Researcher: The target is a META domain-containing protein from Leucobacter, possibly a single domain of it.

Target sequence: MSAVNGRVLGTWASDEPGRPTLVFDASGTVRGSDGCNRIVSKYEETDAGARIAPFVITAVACVGVDQWLAGVASVTLAGGKLTVANAAGVVIGELRRDA

Starting binder: EEFEEAVYVIRNAGPVENEEEREEIAELMAELALEIIEEIEEATGGNADFKIYIKYDDNGNMIAYIHVYFHKEEEEQ

Predicted complex (target, then binder):
């Protein structure tokens, strides 16, 4: 029995400079920006949130933006926030539901 | 009047371990490149030129370069 939970669906952003953002859609695609460069990948829902597949990213040079979201490998939904971790499982930031 | 040049670079992030993942990355890359081009076309009213080329390395990494030339020229009739 596969449940379509959809708990990560929608737009999640941080209010910091560059406004890093992830948008999860129902097709299994996640897109977004690390504040400078655009990210596109696929994701799989997990019990805790989502795991993000290897992705493609633009590589434009920017100043004044912390591009931490480019390290994303998974997200955990807790307390109305997405906690973002890299491939080593280290928390690198968090996003809030936009709106 | 002036023009500006921008270069967009798209690459895979993280290791790609098999042909299926390589194909998925290529599809995502093409999709992102088209989105970028469409957004620029819309923003400039079609007054931008593009040159696109792809480089491959020995590890299966793919890098797409999108050169954008922003012009303020009248449309050709």
């Amino acid at each position: 029995m596969s449940a379509v939970n959809g708990r990560v669906l929608g737009t999640w952003a941080s209010d910091e400079p560059g406004r890093p953002t992830l948008v999860f859609d129902a097709s299994g695609t996640v897109r977004g920006s690390d504040g400078c460069n655009r990210i596109v990948s696929k994701y799989e829902e997990t019990d805790a949130g989502a795991r993000i597949a290897p992705f493609v990213i633009t590589a434009v040079a920017c100043v004044g933006v912390d591009q931490w979201l480019a390290g994303v490998a998974s997200v955990t939904l807790a307390g109305g926030k997405l906690t973002v971790a890299n491939a080593a499982g280290v928390v690198i930031g968090e996003l809030r539901r936009d709106a | 009047e002036e023009f500006e040049e921008a270069v967009y670079v798209i690459r895979n992030a993280g290791p790609v371990e098999n042909e299926e993942e390589r194909e998925e990355i290529a599809e995502l890359m093409a999709e992102l490149a088209l989105e970028i081009i469409e957004e620029i076309e819309e923003a400039t009213g079609g007054n931008a030129d593009f040159k696109i080329y792809i480089k491959y390395d020995d590890n299966g990494n793919m890098i797409a370069y999108i050169h954008v030339y922003f012009h303020k020229e009248e449309e050709e009739q």

Modeller: All structures and binding changes here are computed predictions, not measurements.

Researcher: Binder Arg11, on the first strand, shares a backbone hydrogen bond with target Ile57. Would Arg11→Val give a firmer predicted hold?

Modeller: No, about as firm as before, so we keep arginine. Valine makes the same bond, which suggests the backbone matters more here than the side chain.

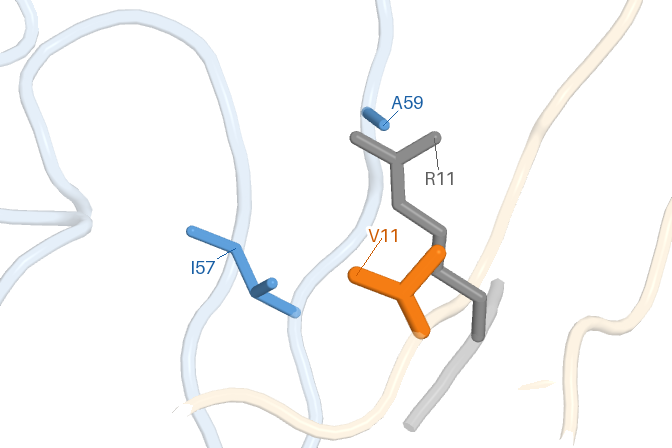
Arg11→Val beside target Ile57 and Ala59, with the old side chain gray, the new one orange and target residues blue. Throughout, dashed lines are the polar contacts of just the one model drawn; the text goes by what most predictions agree on, which may be fewer bonds.

Researcher: The binder's loop residue Ala13 bonds to target Phe55 through the backbone and packs against it, while helix residue Ile25 touches target Phe55 and Val56. Does Ala13→Trp + Ile25→Ser undermine predicted binding?

Modeller: Yes, it does, and we drop it. No reliable bound arrangement emerges. Tryptophan may crowd the loop, or serine may remove useful hydrophobic packing.

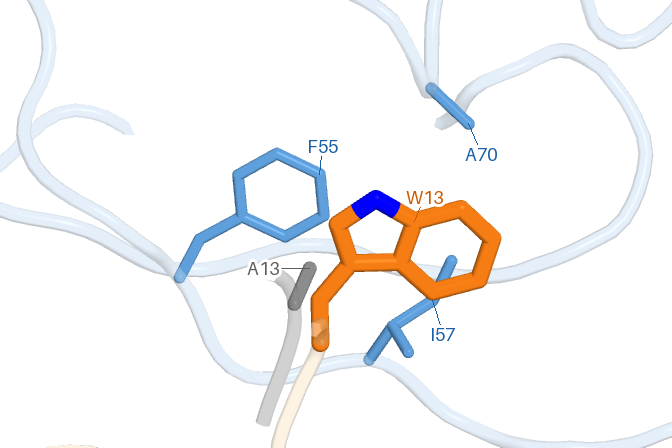
Ala13→Trp with target Phe55, Ile57 and Ala70.

Researcher: Binder Asn12 only grazes target Phe55 and Val56, and binder Ala43 makes no lasting contact. Would Asn12→Ser + Ala43→Arg hurt?

Modeller: No, it is predicted to help, and this becomes the best design so far. Ser12 still just brushes those residues and Arg43 finds no steady partner, so the contacts don't explain the gain.

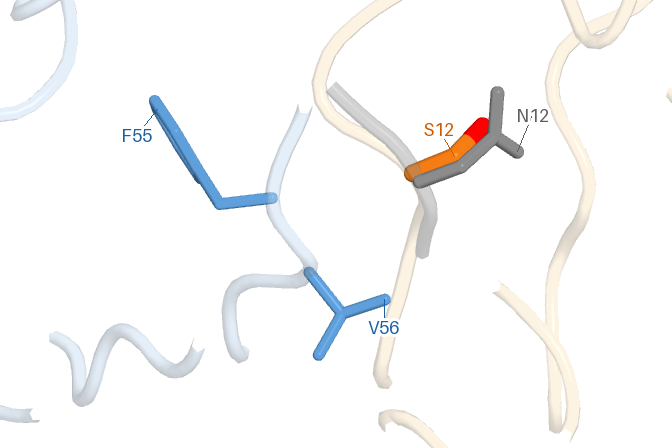
Asn12→Ser near target Phe55 and Val56.

Researcher: Binder Tyr8 has no regular target contact, and Ala13 still sits against target Phe55. Would Tyr8→Ile + Ala13→Asn hold more firmly?

Modeller: Yes, more firmly in the prediction, and both carry forward. Asn13 keeps the existing contacts, adds a hydrogen bond to Phe55's backbone and reaches target Pro54. Its small amide plausibly suits that exposed backbone, though Ile8, still without a contact, could contribute by favoring the strand.

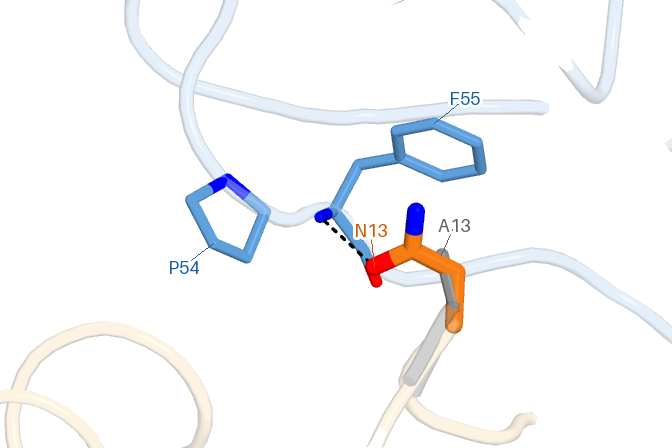
Ala13→Asn with target Pro54 and Phe55.

Researcher: On the binder's helix, Glu24 has no steady partner, while Leu28 rests on target Val40, Ser41, Lys42 and Val56. Does Glu24→Gly + Leu28→Phe undermine the best design so far?

Modeller: Yes, predicted binding falls sharply. Phe28 touches the same residues, but binder Asn13 loses target Pro54, and binder Glu31 stops packing on target Arg31. The ring may be too bulky, or glycine may loosen the helix.

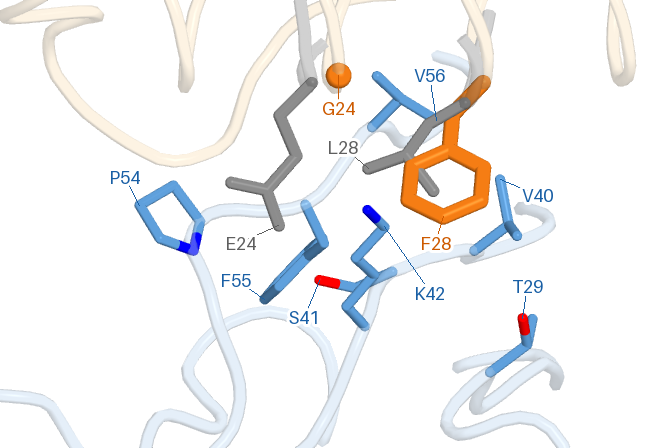
Glu24→Gly + Leu28→Phe with target Val40, Ser41, Lys42, Val56 and neighbors.

Researcher: The binder's strand residue Ile10 leans on target Val56. Would Ile10→Tyr hurt?

Modeller: Yes, it's predicted to hurt badly. Tyrosine keeps Val56 and also reaches target Thr58, but binder Glu31 again loses its packing on target Arg31. A large ring probably fits poorly where a compact, branched side chain sat. Touching more residues need not mean fitting better.

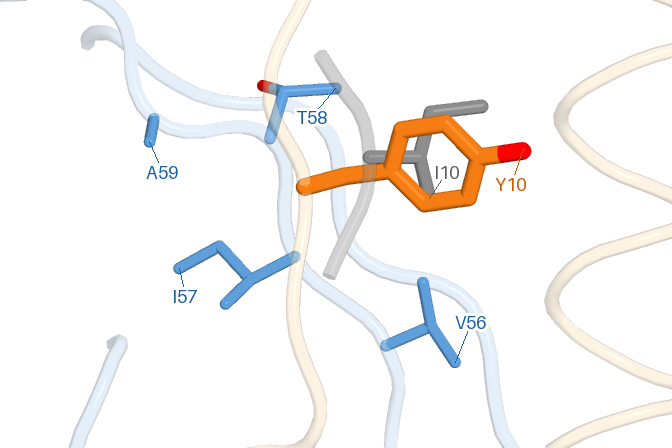
Ile10→Tyr with target Val56, Ile57, Thr58 and Ala59.

Researcher: Binder Glu31 packs against target Arg31 and forms a salt bridge with it. Would Glu31→Met tighten the hold?

Modeller: Yes, the modelled hold is firmer, making this the best design so far. Met31 gives up the bridge and lies on target Val40, while binder Glu35 gains a bridge to target Arg38. Covering that hydrophobic valine, together with the new pairing, likely outweighs the loss.

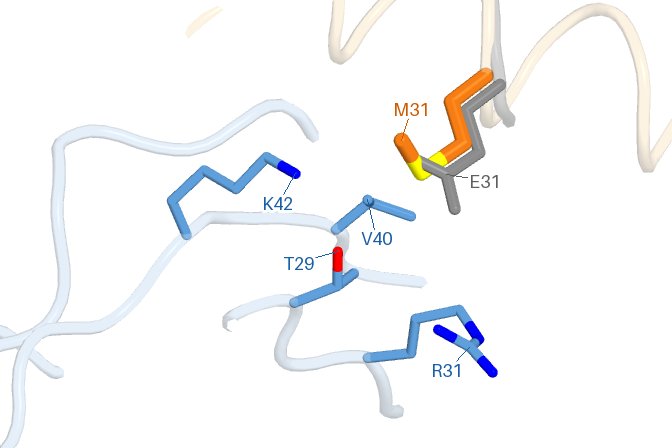
Glu31→Met with target Thr29, Arg31, Val40 and Lys42.

Researcher: Binder Leu28 covers target Val40, Ser41, Lys42 and Val56, and binder Glu39 pairs with target Arg38. Does Leu28→Met + Glu39→Asp undermine that?

Modeller: Yes, severely, by the prediction. Met28 trades Lys42 for target Phe55, and Asp39 loses the salt bridge. Aspartate has the same charge but is probably too short, although the shifted packing could also be responsible.

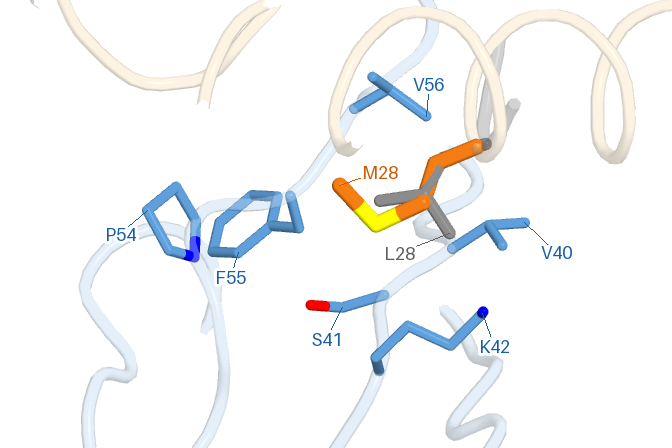
Leu28→Met with target Val40, Ser41, Lys42, Phe55, Val56 and nearby Pro54.

Researcher: Binder Met31 now lies on target Val40. Would Met31→Ala hurt?

Modeller: Yes, it's predicted to hurt. Alanine makes no steady contact, and binder Leu28 slips off target Lys42. This suggests methionine's reach is useful, beyond simply removing glutamate's charge.

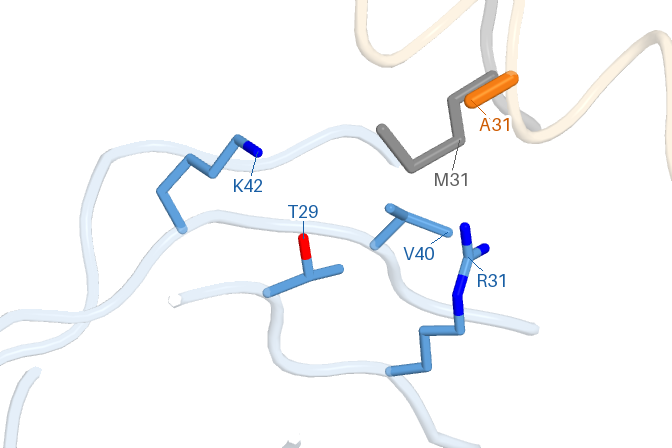
Met31→Ala with target Thr29, Arg31, Val40 and Lys42.

Researcher: Binder Leu32 nestles against target Arg38, Val40 and Val56, with binder Glu39 bridging to that arginine. Would Leu32→Ile + Glu39→Ala grip more firmly?

Modeller: No, the computed grip is far weaker. Ile32 keeps the same neighbors, but Ala39 has no partner. Losing this bridge again accompanies a large drop, though isoleucine's poorer fit in helices may contribute.

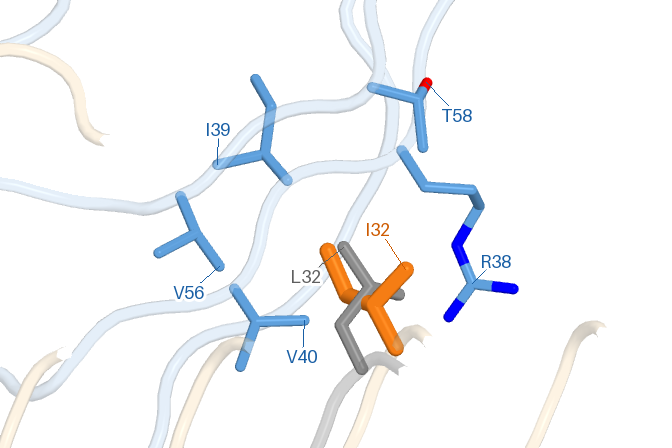
Leu32→Ile with target Arg38, Val40, Val56 and neighbors.

Researcher: Binder Ile25 now touches target Pro54 and Val56, and binder Glu35 pairs with target Arg38. Does Ile25→Gly + Glu35→Arg undermine predicted binding?

Modeller: Yes, greatly. Gly25 hardly reaches Val56, and Arg35 loses the bridge and presses its positive charge close to target Arg31. Lost packing, a floppier helix and repulsion are all plausible causes.

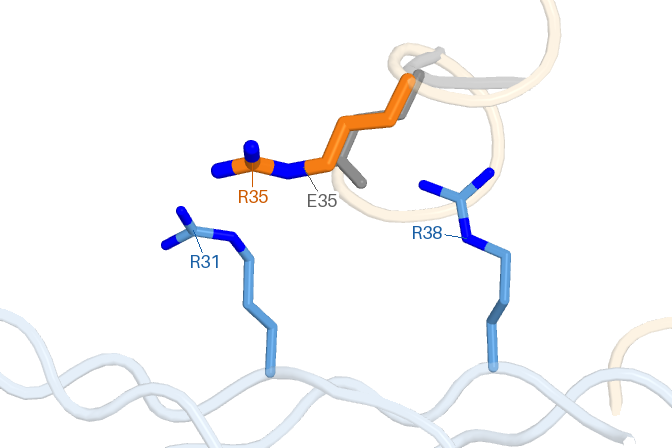
Glu35→Arg with target Arg31 and Arg38.

Researcher: Binder Leu28 and Leu32 both cover target Val40 and Val56. Would Leu28→Val + Leu32→Glu hurt?

Modeller: Yes, it's predicted to hurt considerably. Val28 no longer reaches target Lys42. Glu32 gains a salt bridge to target Arg38 but still lies against both valines, where burying a charge probably costs more than the bridge returns. This variant alone can't separate the two substitutions.

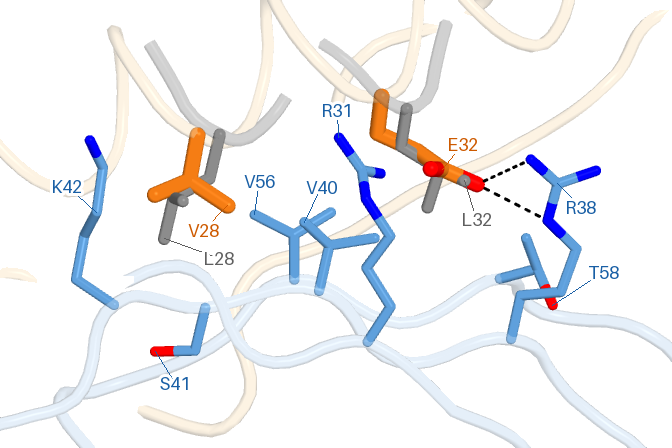
Leu28→Val + Leu32→Glu with target Arg38, Val40, Lys42, Val56 and neighbors.

Researcher: The binder's helix residue Met29 touches target Val56. Would Met29→Phe hold on more firmly?

Modeller: No, less firmly in the prediction. Phenylalanine also touches Val56, so the contacts offer no explanation. Perhaps flexible methionine fits this space better than a rigid ring.

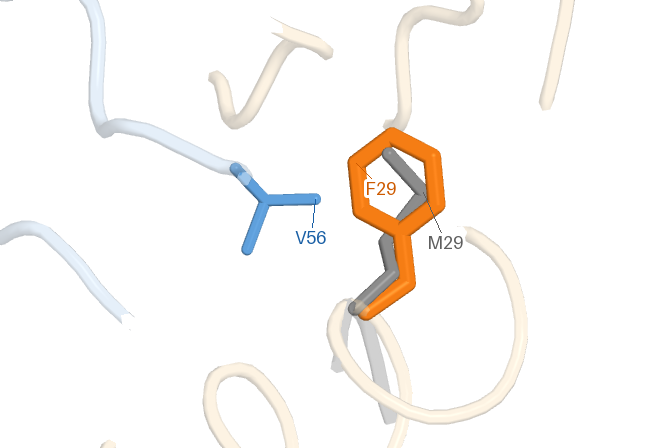
Met29→Phe beside target Val56.

Researcher: Back to binder Ile25, on target Pro54 and Val56, and binder Glu35, paired with target Arg38. Does Ile25→Phe + Glu35→Lys undermine the design?

Modeller: No, it is predicted to keep pace, though we don't adopt it. Phe25 lies on target Pro54 and Phe55, and Lys35 only skims Arg38. Either the bridge is dispensable or the ring compensates. A positive charge at 35 therefore seems insufficient to explain the earlier drop.

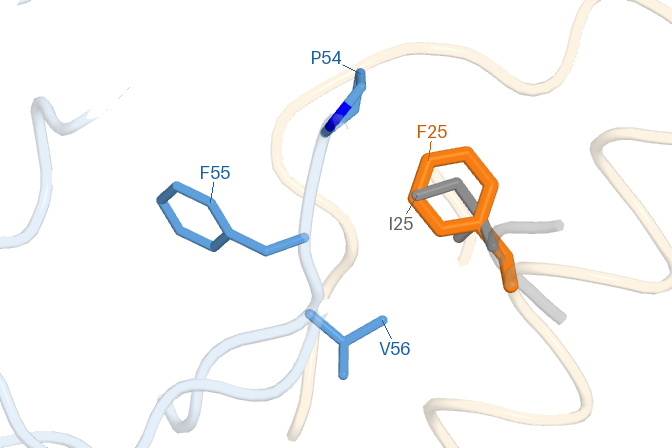
Ile25→Phe with target Pro54, Phe55 and Val56.

Researcher: Binder Met29 and Leu32 share target Val56, and Leu32 also meets target Arg38 and Val40. Would Met29→Tyr + Leu32→Met hurt?

Modeller: Yes, the predicted loss is large. Tyr29 stays on Val56, while Met32 keeps leucine's contacts and extends to target Ile39 and Ile57. Given the phenylalanine result, the ring at 29 is suspect, but the longer Met32 could also crowd the interface.

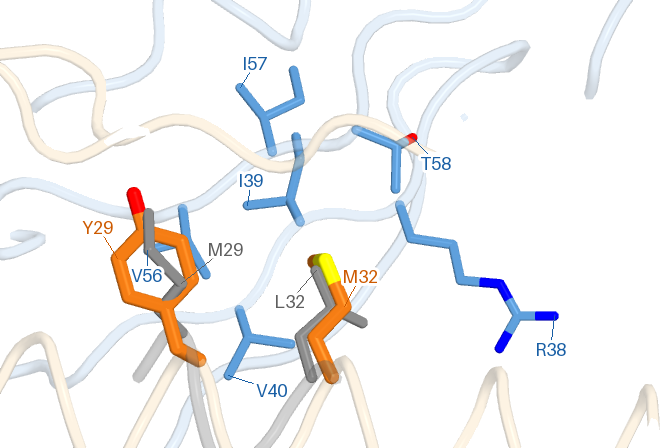
Met29→Tyr + Leu32→Met with target Arg38, Ile39, Val40, Val56, Ile57 and Thr58.

Researcher: The binder's loop residue Gly14 makes no steady contact, and binder Leu28 still spans target Val40, Ser41, Lys42 and Val56. Would Gly14→Glu + Leu28→Val give a firmer hold?

Modeller: Yes, the predicted hold is firmer, and both stay. Glu14 packs against target Pro54, Val28 retains all its neighbors except Lys42, and binder Glu35 gains packing on target Arg31. The new loop contact may help, though neither substitution is isolated. Since valine is tolerated here, Glu32 looks the likelier cause of the earlier loss.

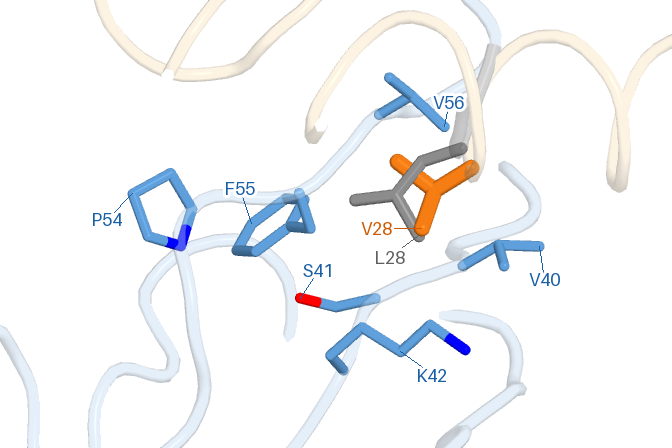
Leu28→Val with target Val40, Ser41, Lys42, Val56 and neighbors.

Researcher: Which design is best overall?

Modeller: That last variant, predicted to bind far better than the start. It carries Tyr8→Ile + Asn12→Ser + Ala13→Asn + Gly14→Glu + Leu28→Val + Glu31→Met + Ala43→Arg.

Final binder: EEFEEAVIVIRSNEPVENEEEREEIAEVMAMLALEIIEEIEERTGGNADFKIYIKYDDNGNMIAYIHVYFHKEEEEQ

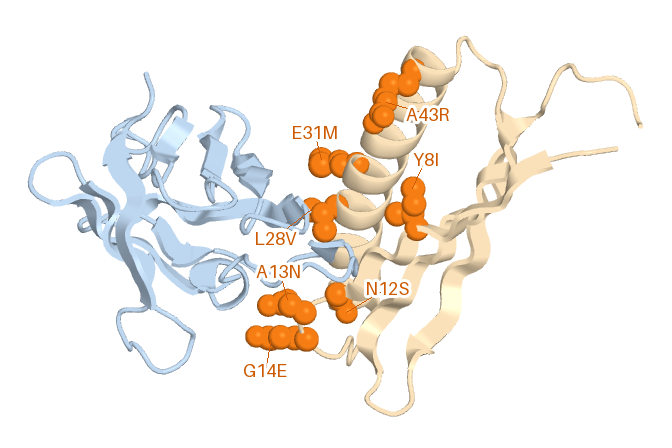
The final complex, with the target pale blue, the binder pale orange and side chains that differ from the start as orange spheres.

Researcher: What does this target want from a binder?

Modeller: The predictions favor backbone pairing from binder Val9, Arg11 and Asn13 to target Ala59, Ile57 and Phe55, with Asn13 and Glu14 against target Pro54. Over target Val40 and Val56, they favor non-aromatic hydrophobic side chains: binder Ile10, Val28 or Leu28, Met29, Met31 and Leu32. Binder position 25 seems to need hydrophobic bulk near Pro54.

Around that core, binder Glu27 pairs with target Lys42, Glu35 with target Arg31 and Arg38, and Glu39 with Arg38. Glu39 looks more important than Glu35, though neither changes alone.

The predictions argue against rings at binder positions 10 and 29 and alanine at 31. Less certainly, since these come in pairs, they disfavor tryptophan at 13, a ring at 28, glycine or serine at 25, a charge at 32 and a shorter side chain at 39.